Biochemist: The target is a glutaredoxin domain-containing protein from Triparma: MSSRTNRILLLVSENGGSTSAQQGNTRRCTDLLAAKKVCYTTVDGADVSQKSVRDRLFGISGVRGNYPQMFVMVEGSMEKVEFLGSWEKIEEMNELNDLPEEVLTKNPELVTLDMVFNECESTEK

The starting nanobody, numbered sequentially along its chain, is: QLQLVESGGGLVQAGGSMRLSCAASRNIVKYWMGWHRQAPGKQRELVAKIKRVLAYRADSVKGRFTISRDNTKNTVYLQMNSLKVEDTAVYYCAAPNSAENRSYWGQGTQVTVSS

Co-folded model of the target and the binder:
């Protein structure tokens, strides 16, 4: 029974519809995923062939025009997709990785980025 | 007020399986629900968390434990397989309480794994 069956889905905009700051945040996000050795799939918000998926993701997040947006496909299924956040939220979750286990135990509402990534498909074999 | 009641604990042989249940007195759909455990002489530690469909597990239980929920029964489950003596602990169900900046905890259920 595999424990790393989830897949990160990253909504980006390669051209048009994103600011210079958002493009920088997208690179920070992909750099983070690469550094953590986490597999991900991109959805390009500017690609007309991906409009249906993009519109569904906007519906799930409730956020339009802010890139990047990170989602988790539970067990790789588009029927089980949850929104993690835009870059600002992802950065916050990444900073929570440094909290001691004692603090995380006393505050069960806290979710660190590593908690999420440790359930996701790894680029390592 | 949210009340959490754990059940399903007991004595089990190493290598065996057991399912814990956590019944909530109110709708839990919007909350991160969790299982924690405390072994003798150790601090309480996170075992697993779940929200709608997204779940997390501690490294020590990956591949052996599965957290799930049944929203029609307001119940969260912990399926424990391939149990080890090291899994012996009191298991607690938890939910966040954003209104009071505290968590709700159940009374705990004892799991004892014998070799």
């Amino acid at each position: 029974m595999s424990s790393r069956t989830n897949r990160i889905l990253l909504l980006v905009s390669e051209n048009g519809g994103s600011t210079s700051a958002q493009q920088g945040n997208t690179r920070r996000c992909t750099d983070l995923l690469a550094a953590k050795k986490v597999c991900y799939t991109t959805v390009d918000g500017a690609d007309v062939s991906q409009k249906s998926v993009r519109d569904r993701l906007f519906g799930i997040s409730g956020v339009r025009g802010n890139y990047p947006q990170m989602f988790v496909m539970v067990e790789g299924s588009m029927e089980k997709v949850e929104f993690l956040g835009s870059w600002e939220k992802i950065e916050e979750m990444n900073e929570l990785n440094d909290l001691p286990e004692e603090v995380l135990t006393k505050n069960p509402e806290l979710v660190t980025l590593d908690m999420v990534f440790n359930e996701c498909e790894s680029t390592e074999k | 007020q949210l009340q959490l009641v754990e059940s399903g604990g007991g004595l089990v042989q190493a290598g065996g399986s057991m399912r814990l249940s956590c019944a909530a007195s109110r709708n839990i759909v919007k909350y991160w629900m969790g299982w924690h455990r405390q072994a003798p002489g150790k601090q309480r530690e996170l075992v697993a968390k779940i929200k709608r469909v997204l779940a997390y597990r501690a490294d020590s239980v990956k591949g052996r434990f599965t957290i799930s929920r049944d929203n029609t029964k307001n119940t969260v489950y912990l399926q424990m397989n391939s149990l080890k003596v090291e899994d012996t602990a009191v298991y607690y169900c938890a939910a966040p309480n954003s209104a009071e900046n505290r968590s709700y905890w159940g009374q705990g259920t004892q799991v004892t794994v014998s070799s």

Structural biologist: The structures and effects we discuss are a structural model's predictions, plausible but unverified by experiment.

Biochemist: The first trial changes the binder's Lys51 to Arg and Arg52 to Gly, both in CDR2. What happens?

Structural biologist: The nanobody is more likely to bind, by the model. The starting design has no reliable placement on the target, whereas now Arg51 hydrogen-bonds to the backbone of target Phe83 and Gly52 grazes target Glu82. Neither substitution can be credited alone. Both enter the parent sequence, the best design so far, on which the next trial builds.

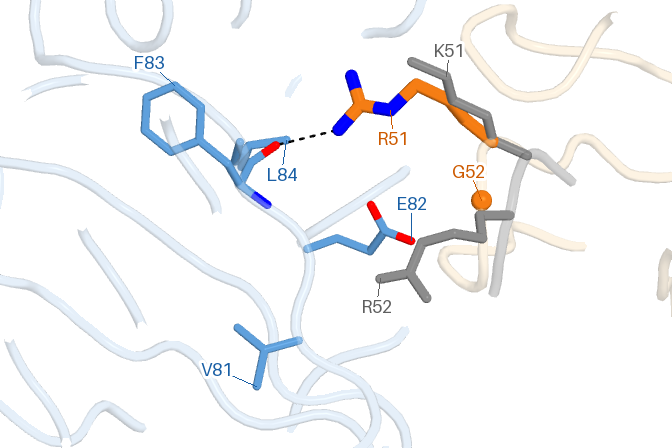
Lys51 to Arg and Arg52 to Gly, with old side chains gray, new ones orange, and target Val81, Glu82, Phe83 and Leu84 blue. Dashes in these pictures mark polar contacts in a single prediction; a bond that most other predictions lack is treated as absent in the text.

Biochemist: What about Arg57 to Trp, also in CDR2?

Structural biologist: Predicted affinity decreases sharply. Arg57 makes a salt bridge and a backbone hydrogen bond with target Glu119. Tryptophan cannot pair with that negative charge, which may be why no convincing complex emerges.

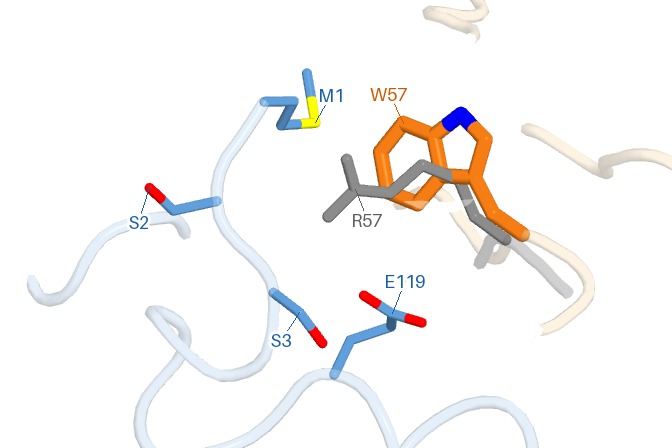
Arg57 to Trp, with target Met1, Ser2, Ser3 and Glu119.

Biochemist: And Lys49 to Gly, in the same loop?

Structural biologist: That variant is far less likely to bind, by the model. Lys49 hydrogen-bonds to the backbone of target Pro108 and rests against Val111 and Met115. Glycine has no side chain for either job, and the binder's position becomes uncertain.

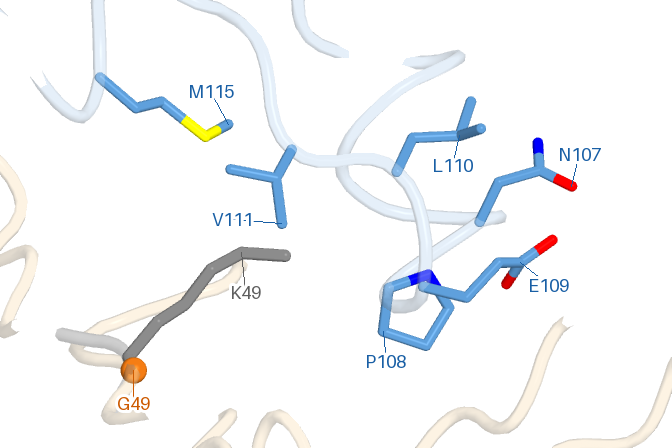
Lys49 to Gly, with target residues including Pro108, Val111 and Met115.

Biochemist: What does Pro96 to Ser do in CDR3?

Structural biologist: The design is predicted to bind much more weakly. Pro96 lies against target Glu109, while the serine variant has no dependable binding mode. The proline ring may both supply contact surface and stiffen the loop.

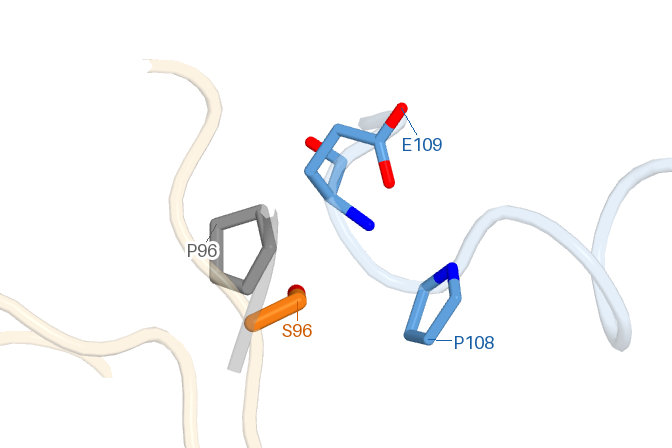
Pro96 to Ser, beside target Pro108 and Glu109.

Biochemist: How does Leu54 to Ile fare in CDR2?

Structural biologist: Predicted affinity decreases. Leu54 nestles against target Val72 and Glu82, and with isoleucine the model cannot settle on an arrangement. Both are hydrophobic and equal in size, so branching nearer the backbone probably fits less well.

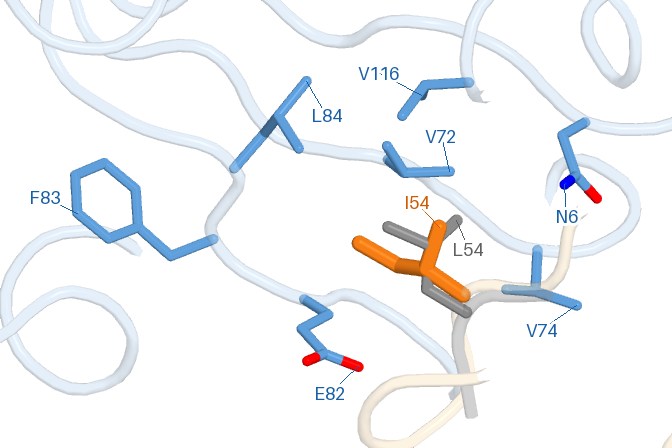
Leu54 to Ile, with target residues including Val72, Val74 and Glu82.

Biochemist: Back in CDR3, what about Ser103 to Leu?

Structural biologist: By the model, this nanobody is much less likely to bind. Ser103 sits against target Pro108, and leucine leaves the complex poorly defined. A larger, nonpolar side chain may be hard to accommodate there.

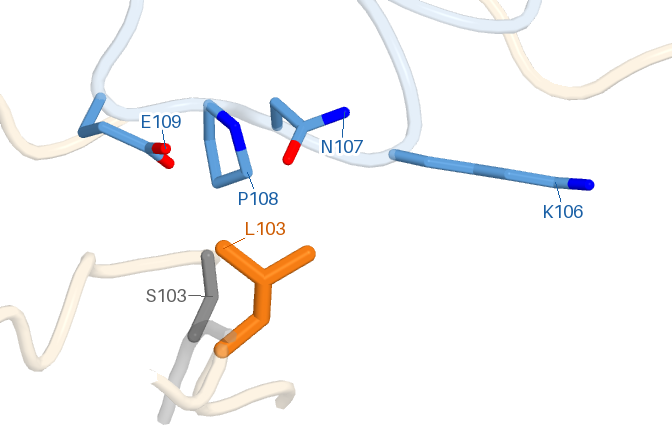
Ser103 to Leu, beside target Lys106 through Glu109.

Biochemist: What follows from Ile28 to Thr, in CDR1?

Structural biologist: The design is predicted to bind more tightly, and Thr28 joins the parent sequence. Neither residue keeps a consistent contact with the target, so the contacts do not explain the gain.

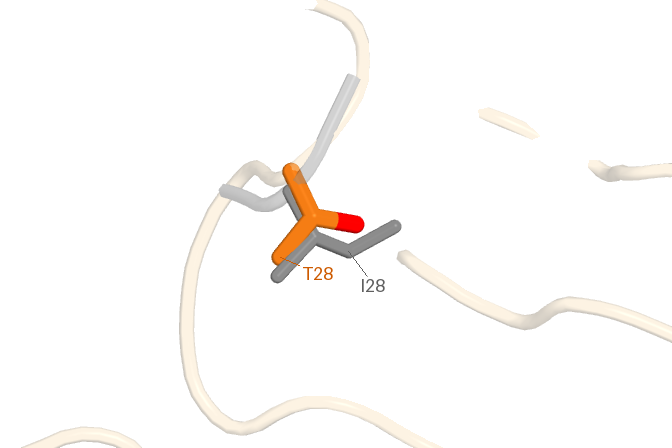
Ile28 to Thr, with no target residue close enough to draw.

Biochemist: And Arg57 to Tyr, in CDR2?

Structural biologist: This variant is predicted to bind more weakly. Tyrosine keeps the backbone hydrogen bond to target Glu119 but loses the salt bridge. Binder Lys62 pairs with Glu119 instead, while binder Leu46 loses contact with target Met115. Together with the tryptophan result, this suggests that position 57 benefits from a positive charge.

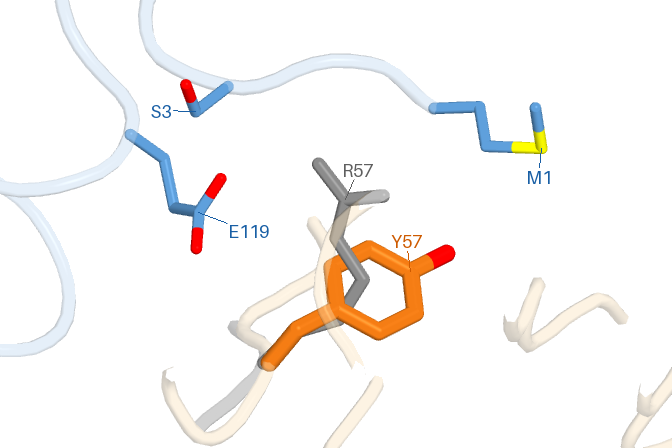
Arg57 to Tyr, with target Met1, Ser3 and Glu119.

Biochemist: Next door, what does Tyr56 to Arg do?

Structural biologist: Predicted affinity decreases greatly. Tyr56 leans on target Met115, and the arginine variant cannot be placed reliably. A charged group is probably a poor partner for that nonpolar surface.

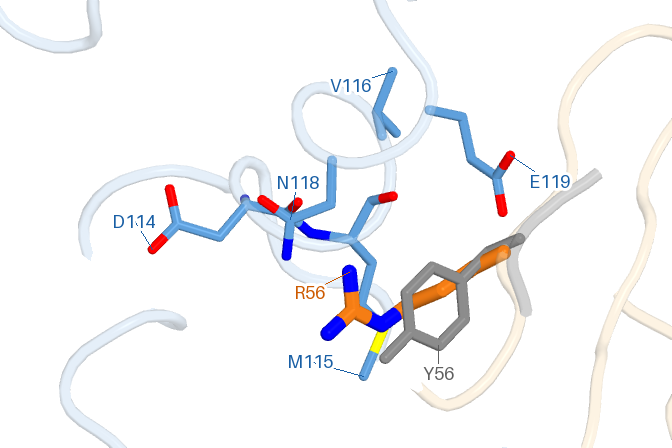
Tyr56 to Arg, overlaid on the earlier design's pose, with target residues including Met115, Val116 and Glu119.

Biochemist: How about Ser103 to Lys, in CDR3?

Structural biologist: It is less likely to bind, by the model. In the current parent sequence, Ser103 touches target Pro108 and hydrogen-bonds to Glu109. Lysine keeps the Pro108 contact, forms a salt bridge with Glu109, and both touches and hydrogen-bonds to target Asn107. Binder Lys49 also trades its contact with target Met115 for a hydrogen bond to the Leu110 backbone. These contacts do not explain the decline, though leucine and lysine together suggest that a small residue fits best.

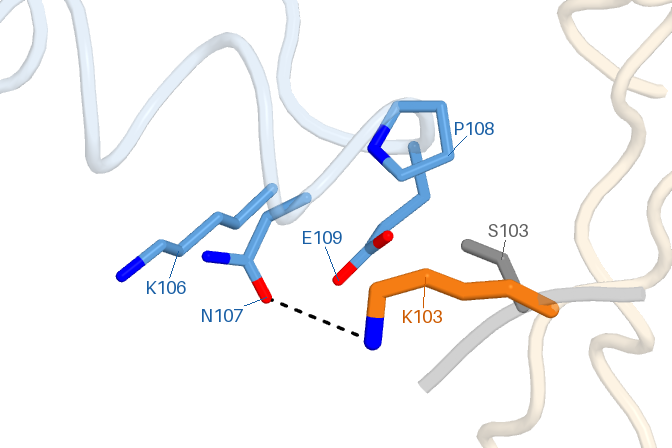
Ser103 to Lys, beside target Lys106 through Glu109.

Biochemist: What happens with Tyr56 to Ile, in CDR2?

Structural biologist: Predicted affinity increases greatly, and Ile56 is carried forward. Where tyrosine meets only target Met115, isoleucine reaches Val111, Met115, Val116 and Glu119. A compact, branched hydrocarbon seems to suit this largely hydrophobic patch better than an aromatic ring or a charge. Binder Lys49 meanwhile leaves target Met115, settles against Pro108 and gains a hydrogen bond to the Leu110 backbone.

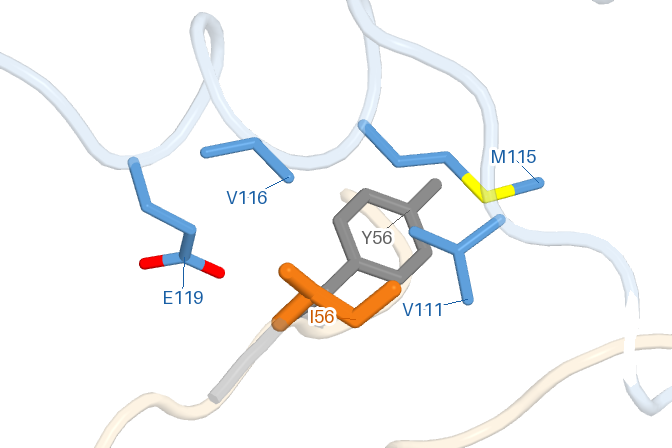
Tyr56 to Ile, with target Val111, Met115, Val116 and Glu119.

Biochemist: What about Lys30 to Asp, in CDR1?

Structural biologist: Predicted affinity is about the same, so the parent sequence stays. Neither residue steadily engages the target, which may be why the charge reversal is tolerated, although binder His36 loses its contact with target Pro108.

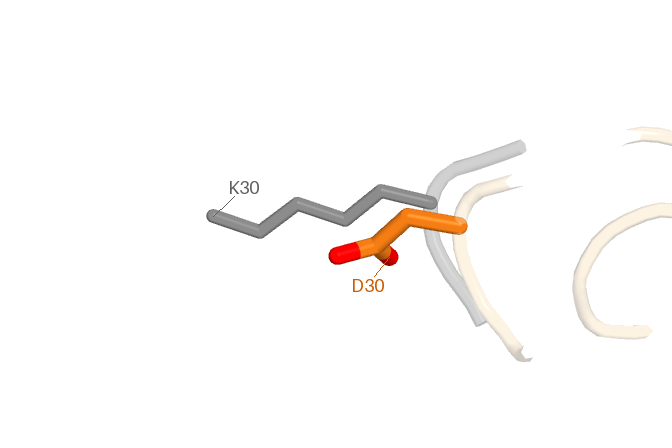
Lys30 to Asp, with no target residue near enough to show.

Biochemist: And Met33 to Val, in that loop?

Structural biologist: The variant is about as likely to bind, by the model, and Met33 stays. Neither methionine nor valine makes a lasting contact with the target here.

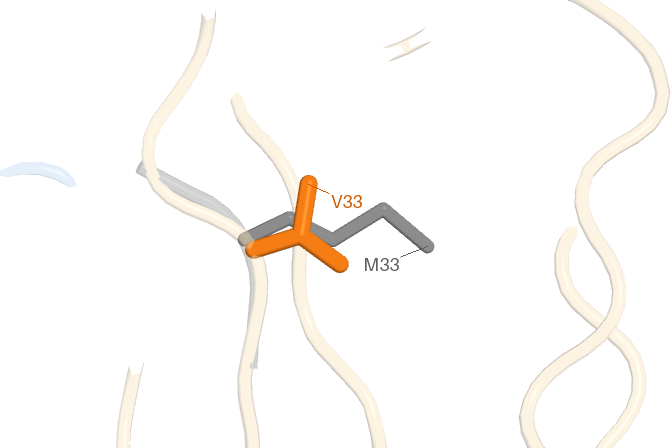
Met33 to Val, with no target residue within drawing range.

Biochemist: How does its neighbour respond, with Trp32 to Val?

Structural biologist: The design is predicted to bind about as tightly, so Trp32 is retained. Valine preserves the contact with target Val111 and adds Glu109. Binder Arg51 gains a salt bridge to target Glu82, and binder Leu54 reaches target Val116. However, binder His36 and Lys49 stop packing against target Pro108, and binder Leu46 leaves target Met115. The gains and losses may cancel.

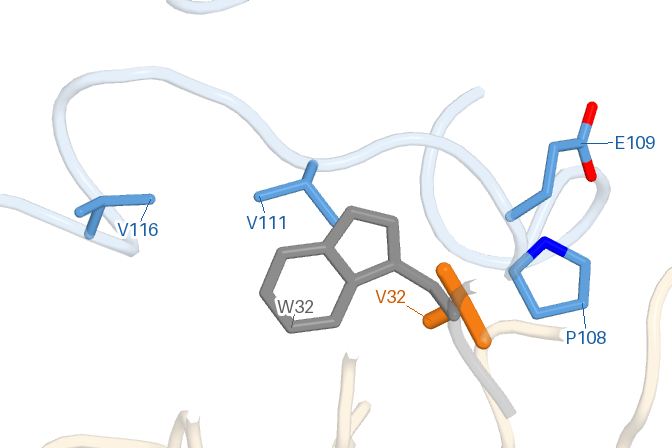
Trp32 to Val, with target Pro108, Glu109, Val111 and Val116.

Biochemist: What does Lys49 to Tyr do in CDR2?

Structural biologist: The nanobody is predicted to bind far more weakly. Tyrosine still touches target Pro108 but loses the hydrogen bonds to the Pro108 and Leu110 backbone. New contacts from binder His36, Lys62 and Pro96 to target Thr105, Ser3 and Pro108, respectively, do not compensate. Since glycine also fares badly, lysine's amino group, a good donor to backbone carbonyls, is probably what matters.

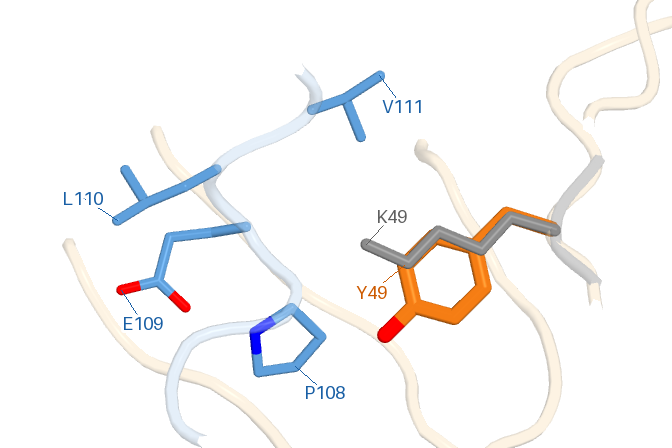
Lys49 to Tyr, beside target Pro108 through Val111.

Biochemist: And Val53 to His, further along CDR2?

Structural biologist: Predicted affinity is essentially unchanged, and Val53 stays. Both residues lie against target Val74, Lys80 and Glu82 and make a backbone hydrogen bond with Glu82. That bond need not depend on the side chain, which may explain the tolerance.

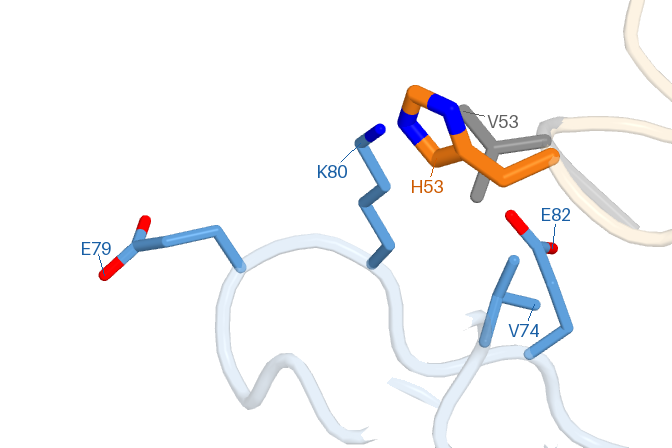
Val53 to His, with target Val74, Glu79, Lys80 and Glu82.

Biochemist: What about Ala55 to Met in CDR2, together with Asn101 to Lys in CDR3?

Structural biologist: The pair leaves predicted affinity about level, and neither is kept. Alanine and methionine both just brush target Asn6 and Glu119, while lysine loses asparagine's faint contact with target Glu109. Binder His36 shifts from target Pro108 to Thr105. Both substituted positions appear peripheral, though their effects cannot be separated.

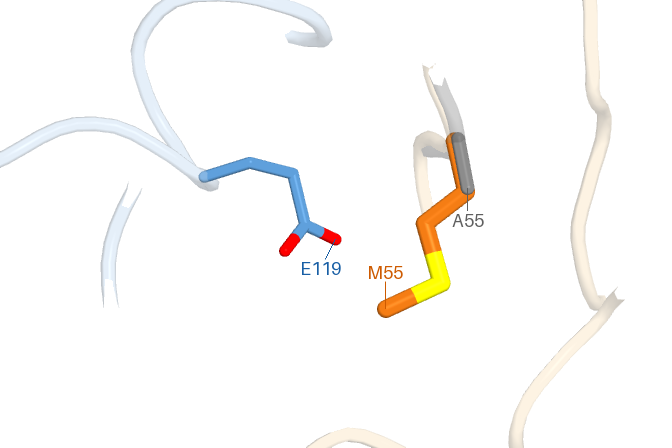
Ala55 to Met, beside target Glu119.

Biochemist: Which design is best overall?

Structural biologist: The one combining Ile28 to Thr, Lys51 to Arg, Arg52 to Gly and Tyr56 to Ile. By the model, it is far more likely to bind than the start, and its interface is predicted with confidence. Its sequence is: QLQLVESGGGLVQAGGSMRLSCAASRNTVKYWMGWHRQAPGKQRELVAKIRGVLAIRADSVKGRFTISRDNTKNTVYLQMNSLKVEDTAVYYCAAPNSAENRSYWGQGTQVTVSS

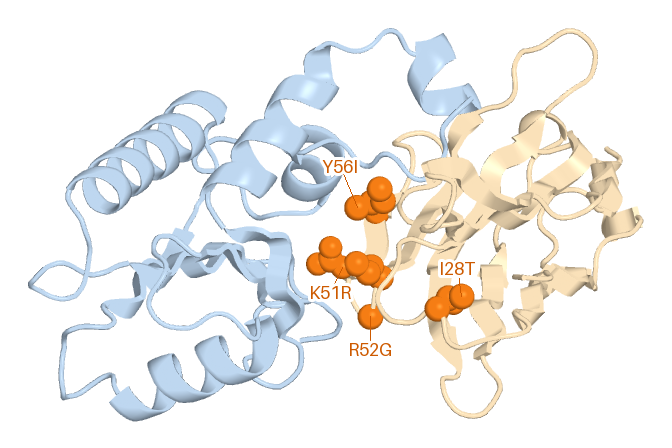
The whole final complex, with the target pale blue, the binder pale orange and side chains that differ from the start as orange spheres.

Biochemist: So what does this target want from a binder?

Structural biologist: The predictions favor an interface led by CDR2. Lys49 hydrogen-bonds to the target's loop backbone at Pro108 and Leu110, and Arg57 offers a positive charge to target Glu119. Hydrophobic shape also counts, with isoleucine at 56 against target Val111, Met115 and Val116, and leucine at 54 against target Val72 and Val74. Arg51, which bonds to the target strand at Phe83, is favored as a pair with Gly52.

Around target Pro108 and Glu109, the predictions favor rigid Pro96 and small, polar Ser103 in CDR3, with the binder's framework His36 and Trp105 also touching Pro108. Thr28 helps for reasons the contacts do not reveal, while binder positions 30, 32, 33, 53, 55 and 101 tolerate the substitutions tried.

They disfavor replacing Lys49 or Pro96, aromatic residues at 57, arginine at 56, isoleucine at 54 and larger side chains at 103, even one that adds contacts.